The starting design is a nanobody set against a bacterial SWIM-type domain-containing protein. The structures and effects described here come from a structural model: they are plausible predictions that no experiment has verified.

Target sequence: MPLENDATIAAELKSLGYRNIAAFDEEATGGEAWAYYENSQIENAVVYRNKISGRVGNFFEKYDVRLTLHGQEISSTCTCGSGQHICRHAITLLYGWVNDAADFVNLEDVLIDIAKLDKAHLLNIVANIIQQQPHMADIFLARKKLDWDEIDPEPFP

Starting nanobody: QVQLQESGGGLVQAGGSLRLSCAASGNIGSFFITGWYRQAPGKERELVAGISSTGYPQYADSVKGRFTISRDNAKNTVYLQMNSLKPEDTAVYYCAVTTRRSRFSSDPYAYWGQGTQVTVSS

In silico complex, binder last:
Amino acid sequence: MPLENDATIAAELKSLGYRNIAAFDEEATGGEAWAYYENSQIENAVVYRNKISGRVGNFFEKYDVRLTLHGQEISSTCTCGSGQHICRHAITLLYGWVNDAADFVNLEDVLIDIAKLDKAHLLNIVANIIQQQPHMADIFLARKKLDWDEIDPEPFP
Amino acid sequence: QVQLQESGGGLVQAGGSLRLSCAASGNIGSFFITGWYRQAPGKERELVAGISSTGYPQYADSVKGRFTISRDNAKNTVYLQMNSLKPEDTAVYYCAVTTRRSRFSSDPYAYWGQGTQVTVSS
Repeated sequence: MPLENDATIAAELKSLGYRNIAAFDEEATGGEAWAYYENSQIENAVVYRNKISGRVGNFFEKYDVRLTLHGQEISSTCTCGSGQHICRHAITLLYGWVNDAADFVNLEDVLIDIAKLDKAHLLNIVANIIQQQPHMADIFLARKKLDWDEIDPEPFP
Repeated sequence: QVQLQESGGGLVQAGGSLRLSCAASGNIGSFFITGWYRQAPGKERELVAGISSTGYPQYADSVKGRFTISRDNAKNTVYLQMNSLKPEDTAVYYCAVTTRRSRFSSDPYAYWGQGTQVTVSS
């Protein structure tokens, strides 16, 4: 689906362009993230409403990156541990978004399809995810006082 | 279809030099990254060096300062200049390329060459 026609993707993500990211990169790192992007791999690239995520790396390293846009403000996390508010891996994911958005999986489409499954099938999917990635059980076992609606403030129909 | 052919391997004394070439043919479009990998007997294949479409290089720590990757766009060829060769550099050397799209997959290399043997004797 062409990006401009996907109403599930936030307007602030759709409005980003290469020059926006290049100007930000120049200000933040002197353009260093572009060099990193040119050698990058971006696995599991996902867009979901106002968020993008992916496993960003180069020939020798890989990191998990998540970004959220609120208007013109960007918040991010990255497993690189750099301590910077927005690291070069996060900027790399932004470059990937503006240059190669069609290669991002829209999570909304995935969730709409799986929301058609009954509860038993959905629980089986969750169980399989936890079996493959045991650390994900922490979300459920600790009962961290999560408001399940706040994991996604727009619950699926 | 893209075909990659490595050349320039051979037998060389420790301390010597070799220059590997990776010539691309077919519909090469815009490659995103070209990388050189090597595989010694009984070991896993490892990345040695890579170069972006605009010429930005990266190197494994084990070859920094000794190997230089370069690109000749007019000839659709990527080179690996290997200097100060050591016996541990002995391996089959492969070139591989990513496309802009393939780098989003867990196996990002879209095309591989068949390899060229490099043997460094003491």

Residues are numbered sequentially along each chain, rather than by an antibody scheme. The binder's CDR1 and CDR2 lie against the target's Ala35 to Asn39 stretch and its Asn58–Phe59 loop, while framework residues Leu47 and Ala60 rest on target Phe60. In CDR3, Arg100 and Arg103 form salt bridges with target Asp100, and Arg101 with target Asp103. Each trial edits the best design so far, called the template.

## Trial 1: Leucine at 56

Problem: How does p.Tyr56Leu, in CDR2, alter the way the binder recognises the target?

Solution: Predicted recognition is essentially unchanged. Tyrosine packs on target Ala35 and makes a backbone hydrogen bond to Asn39. Leucine trades these for packing on Asn39, and binder Tyr109 picks up target Phe59. An aromatic ring seems optional here, so the template stays.

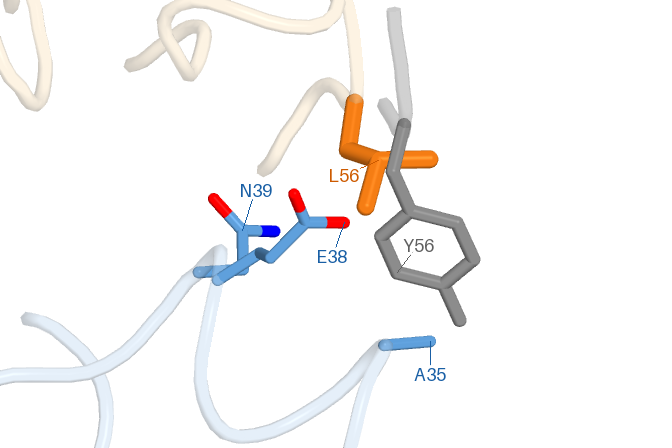
The p.Tyr56Leu edit beside target Ala35, Glu38 and Asn39, with the old side chain gray, the new one orange and target residues blue. Throughout, dashed lines are the polar contacts of just the one model drawn; the text counts only contacts that most of the models share.

## Trial 2: Glycine at 56

Problem: Is the p.Tyr56Gly variant a weaker or stronger partner for the target?

Solution: Weaker, the model suggests, and it finds no reliable placement for the binder. Glycine has no side chain to lay against target Ala35 or Asn39, and may loosen the loop. Since leucine is tolerated, some bulk probably matters here. Tyr56 stays.

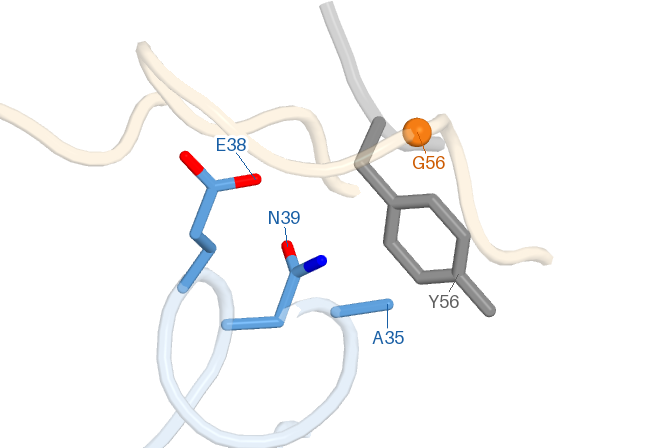
The p.Tyr56Gly variant laid onto the template's pose, near target Ala35, Glu38 and Asn39.

## Trial 3: Methionine at 58

Problem: Does p.Gln58Met, in CDR2, improve binding to the target?

Solution: No, it is predicted to make binding worse, and the pose becomes uncertain. Glutamine packs on target Asn39, Asn58 and Phe59 and hydrogen-bonds to Asn58. Methionine has similar reach but lacks the amide, which may explain the loss. The edit is dropped.

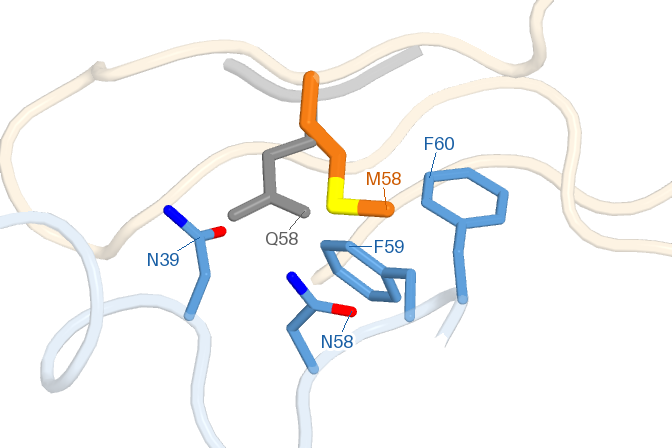
The p.Gln58Met variant laid onto the template's pose, near target Asn39, Asn58, Phe59 and Phe60.

## Trial 4: Tyrosine at 103

Problem: Is binding better after p.Arg103Tyr, in CDR3, or not?

Solution: Better, yes, and by a large predicted margin. Arginine hydrogen-bonds to target Tyr37 and Ser40, pairs backbones with Ile42 and forms a salt bridge with Asp100. With tyrosine the binder shifts. The new residue packs on target Gln41 and Glu43, hydrogen-bonds to Lys62 and pairs backbones with both Ile42 and Asn44.

Binder Arg101 takes over the contacts with target Tyr37 and Ser40 and also pairs with Ile42. Binder Arg100 loses its salt bridge but gains a backbone hydrogen bond to target Gln41. The benefit probably comes from this new alignment of CDR3 along the target's strand. The variant becomes the template.

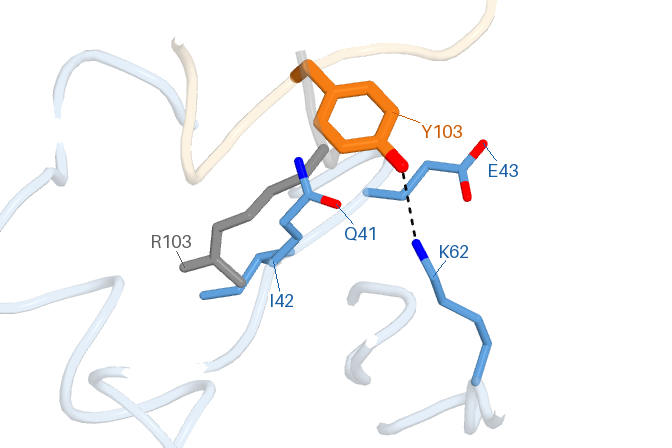
The p.Arg103Tyr edit with the old binder laid onto the new pose, beside target Gln41, Ile42, Glu43 and Lys62.

## Trial 5: Asparagine at 101

Problem: How does p.Arg101Asn, in CDR3, affect recognition?

Solution: Recognition worsens sharply in the model, leaving no dependable pose. Arginine packs on target Tyr37 and hydrogen-bonds to the backbone of Tyr37, Glu38 and Ser40, around the end of a helix. Asparagine is polar too, but probably too short to reach. Arg101 stays.

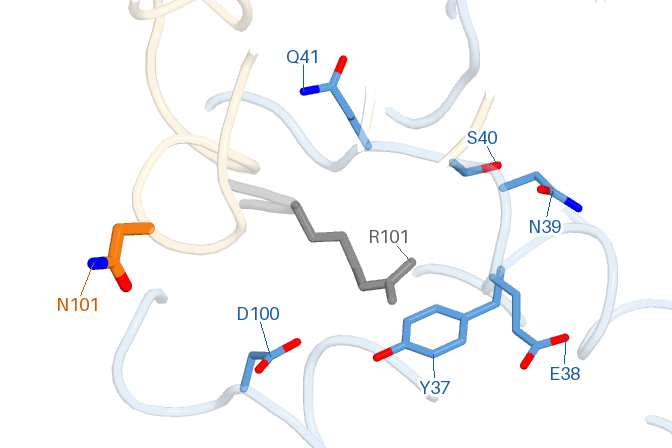
The p.Arg101Asn variant laid onto the template's pose, near target Tyr37 through Gln41 and Asp100.

## Trial 6: Isoleucine at 102

Problem: Does p.Ser102Ile, in CDR3, make a weaker or stronger partner?

Solution: Stronger, by prediction. Serine packs only on target Asp103, whereas isoleucine also reaches Ile42, Asp100 and Phe104, apparently filling a partly hydrophobic hollow. Nearby, binder Tyr103 gains packing on target Ile42, and binder Ser105 a hydrogen bond to target Asn44. The edit joins the template.

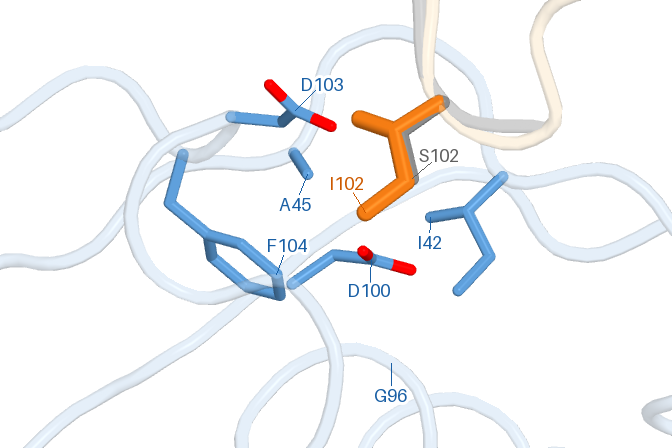
The p.Ser102Ile edit among target Ile42, Ala45, Gly96, Asp100, Asp103 and Phe104.

## Trial 7: Asparagine at 50

Problem: Does p.Gly50Asn, in CDR2, improve binding?

Solution: No, computed binding gets worse. Glycine only grazes target Phe59, and asparagine only grazes Asn39, but the binder shifts. Its framework Tyr37 reaches target Phe59 and Phe60, while its CDR1 loses packing on target Gln41 and Phe59. The original pose may leave no room for this side chain. Gly50 stays.

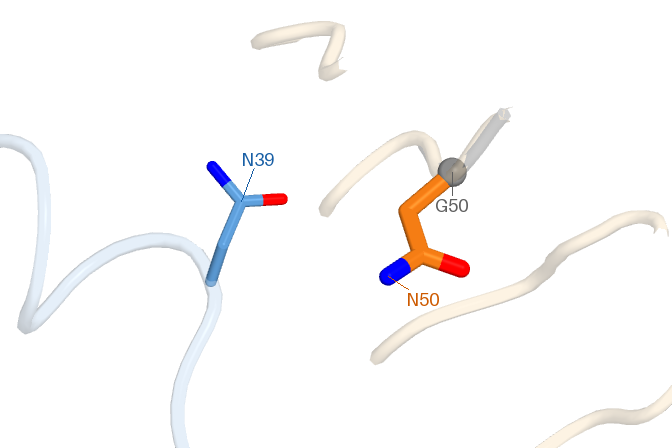
The p.Gly50Asn edit with the old binder laid onto the new pose, near target Asn39.

## Trial 8: Valine at 101

Problem: Is binding better after p.Arg101Val, or not?

Solution: It is predicted to be much worse, with no trustworthy pose. Valine's side chain cannot replace arginine's hydrogen bonds to target Tyr37 and Ser40. As with asparagine, the result suggests that this site needs both length and hydrogen-bond donors. The template is unchanged.

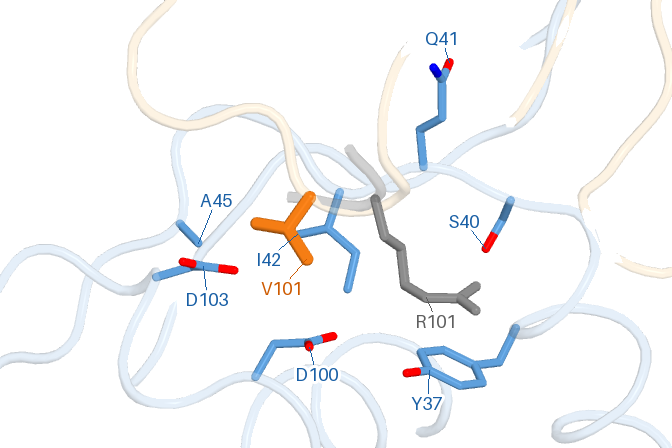
The p.Arg101Val edit near target Tyr37, Ser40, Gln41, Ile42, Ala45, Asp100 and Asp103.

## Trial 9: Valine at 103

Problem: What does p.Tyr103Val do to recognition?

Solution: Modelled recognition is about the same. Valine gives up the hydrogen bond to target Lys62 and packing on Gln41 and Ile42, but still packs on Glu43 and pairs backbones with Ile42 and Asn44. Binder Arg100 gains a salt bridge with target Asp103. The backbone pairing therefore seems more important than the ring. The template keeps Tyr103.

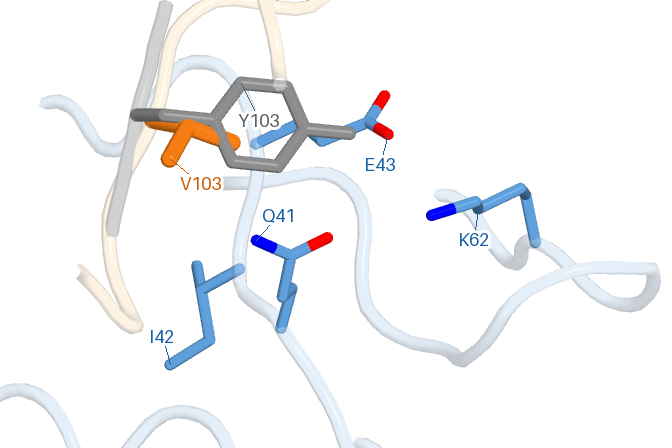
The p.Tyr103Val edit beside target Gln41, Ile42, Glu43 and Lys62.

## Trial 10: Arginine at 50

Problem: Is the p.Gly50Arg variant a weaker or stronger partner?

Solution: Far weaker, it appears from the model. Unlike glycine, arginine hydrogen-bonds to the backbone of target Asn39, but the binder shifts and CDR1 again loses packing on target Gln41 and Phe59. Both replacements move the pose and the larger costs more, which points to crowding. The edit is discarded.

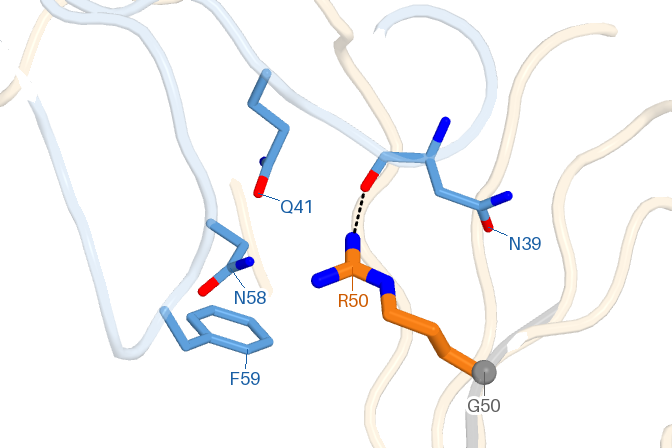
The p.Gly50Arg edit with the old binder laid onto the new pose, near target Asn39, Gln41, Asn58 and Phe59.

## Trial 11: Alanine at 34

Problem: Does p.Thr34Ala, in CDR1, improve binding?

Solution: No, predicted binding declines. Either residue merely brushes target Phe59. Binder Phe32 replaces Phe31 against target Gln41, and binder Arg100 gains a salt bridge with target Asp103. These contacts do not explain the decline, though threonine may help shape CDR1. Thr34 stays.

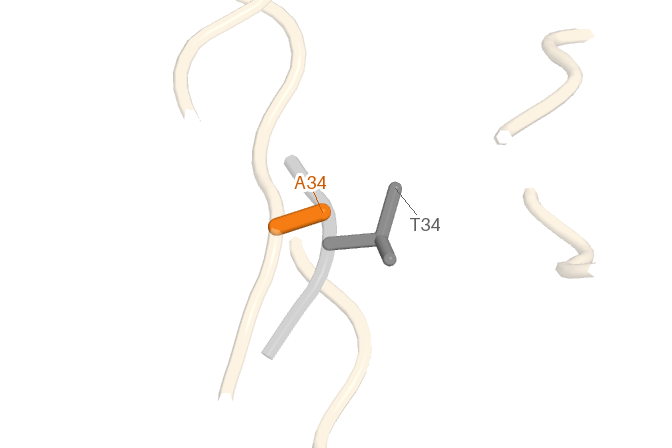
The p.Thr34Ala edit, with no target residue close enough to draw.

## Trial 12: Phenylalanine at 52

Problem: Is binding better after p.Ser52Phe, in CDR2, or not?

Solution: Better, the model says. Serine packs on and hydrogen-bonds to target Asn39. Phenylalanine gives up that bond but spreads across Asn39, Ser40, Asn58 and Phe59, and binder Gln58 gains a hydrogen bond to the backbone of target Phe59. A broad ring spanning both target loops seems worth more than one small polar contact. This becomes the template.

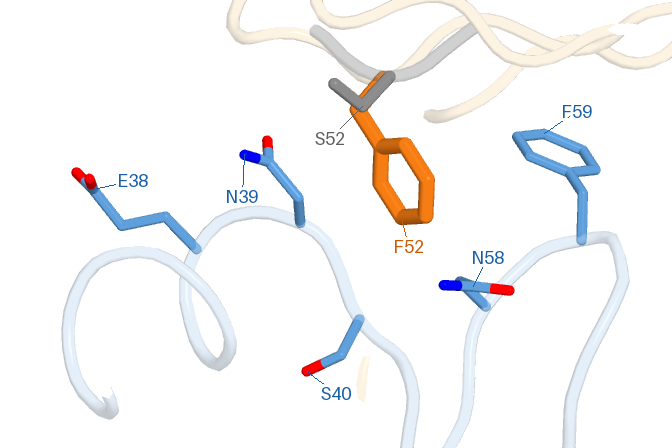
The p.Ser52Phe edit among target Glu38, Asn39, Ser40, Asn58 and Phe59.

## Trial 13: Glutamate at 58

Problem: How does p.Gln58Glu change recognition?

Solution: Predicted recognition worsens. Glutamate keeps glutamine's packing on target Asn58 and Phe60 and its hydrogen bond to the Phe59 backbone, adding a bond to Asn58 and packing on Phe59. Contacts alone cannot account for the loss, but partly burying a charge may be costly. Given the methionine result, a neutral, polar side chain seems preferred. Gln58 stays.

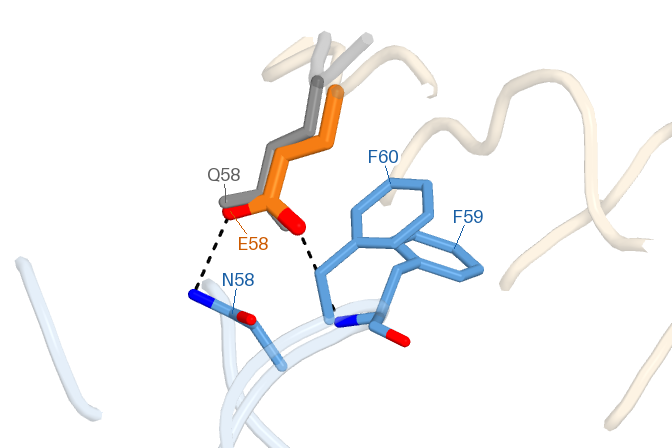
The p.Gln58Glu edit beside target Asn58, Phe59 and Phe60.

## Trial 14: Proline at 51

Problem: Does p.Ile51Pro, in CDR2, give a weaker or stronger partner?

Solution: Much weaker, by prediction. Isoleucine hardly meets target Phe59, while proline packs on Asn39, Asn58, Phe59 and Phe60. However, binder Phe52 loses target Asn39 and Ser40, and binder Ile33 loses target Gln41. Proline, rigid and lacking a backbone NH, probably distorts the strand entering CDR2. Ile51 stays.

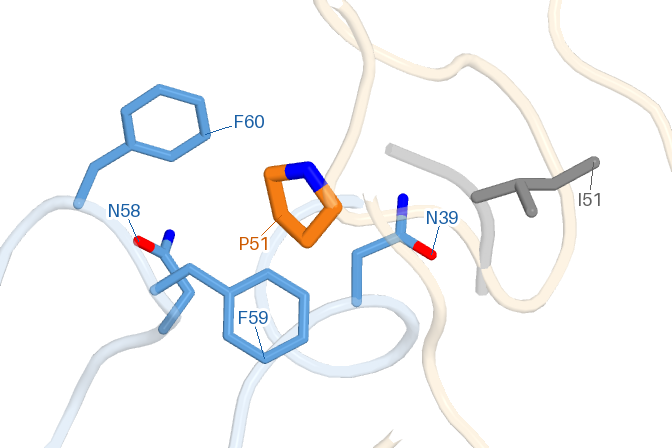
The p.Ile51Pro edit with the old binder laid onto the new pose, near target Asn39, Asn58, Phe59 and Phe60.

## Trial 15: Alanine at 54

Problem: Does p.Thr54Ala, in CDR2, improve binding?

Solution: No, binding is expected to worsen. Threonine hydrogen-bonds to target Asn39, whereas alanine has no hydroxyl and only skims Glu38 and Asn39. The missing bond is the likely cause, and Thr54 stays.

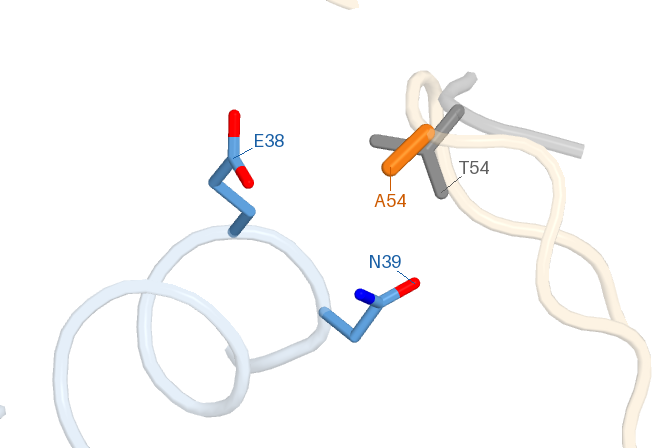
The p.Thr54Ala edit beside target Glu38 and Asn39.

## What the target wants

The best design carries p.Arg103Tyr, p.Ser102Ile and p.Ser52Phe. It has a confidently modelled interface and is predicted to bind far better than the starting nanobody.

Final sequence: QVQLQESGGGLVQAGGSLRLSCAASGNIGSFFITGWYRQAPGKERELVAGIFSTGYPQYADSVKGRFTISRDNAKNTVYLQMNSLKPEDTAVYYCAVTTRRIYFSSDPYAYWGQGTQVTVSS

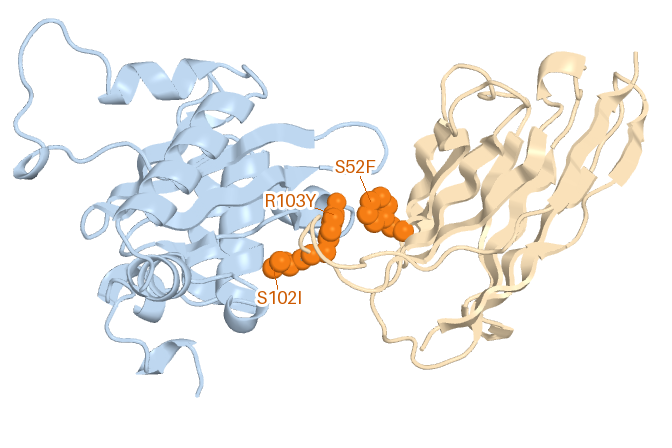
The final complex, with the target pale blue, the binder pale orange and side chains that differ from the start as orange spheres.

The predictions favor a CDR3 that pairs backbones with target Ile42 and Asn44. Binder Arg101 supplies long-reaching hydrogen bonds to target Tyr37 and Ser40, and Ile102 supplies hydrophobic bulk against target Ile42 and Phe104. At binder position 103, tyrosine does much better than arginine, and valine serves about as well as tyrosine.

Around target Asn39 and Asn58 to Phe60, they favor a binder with a broad ring at 52, a hydroxyl at 54, some bulk at 56 and a neutral amide at 58. They argue against shortening binder Arg101, enlarging Gly50, trimming Thr34 or putting proline at 51. Extra contacts at an edited position seem of little use when they pull the rest of the binder out of place.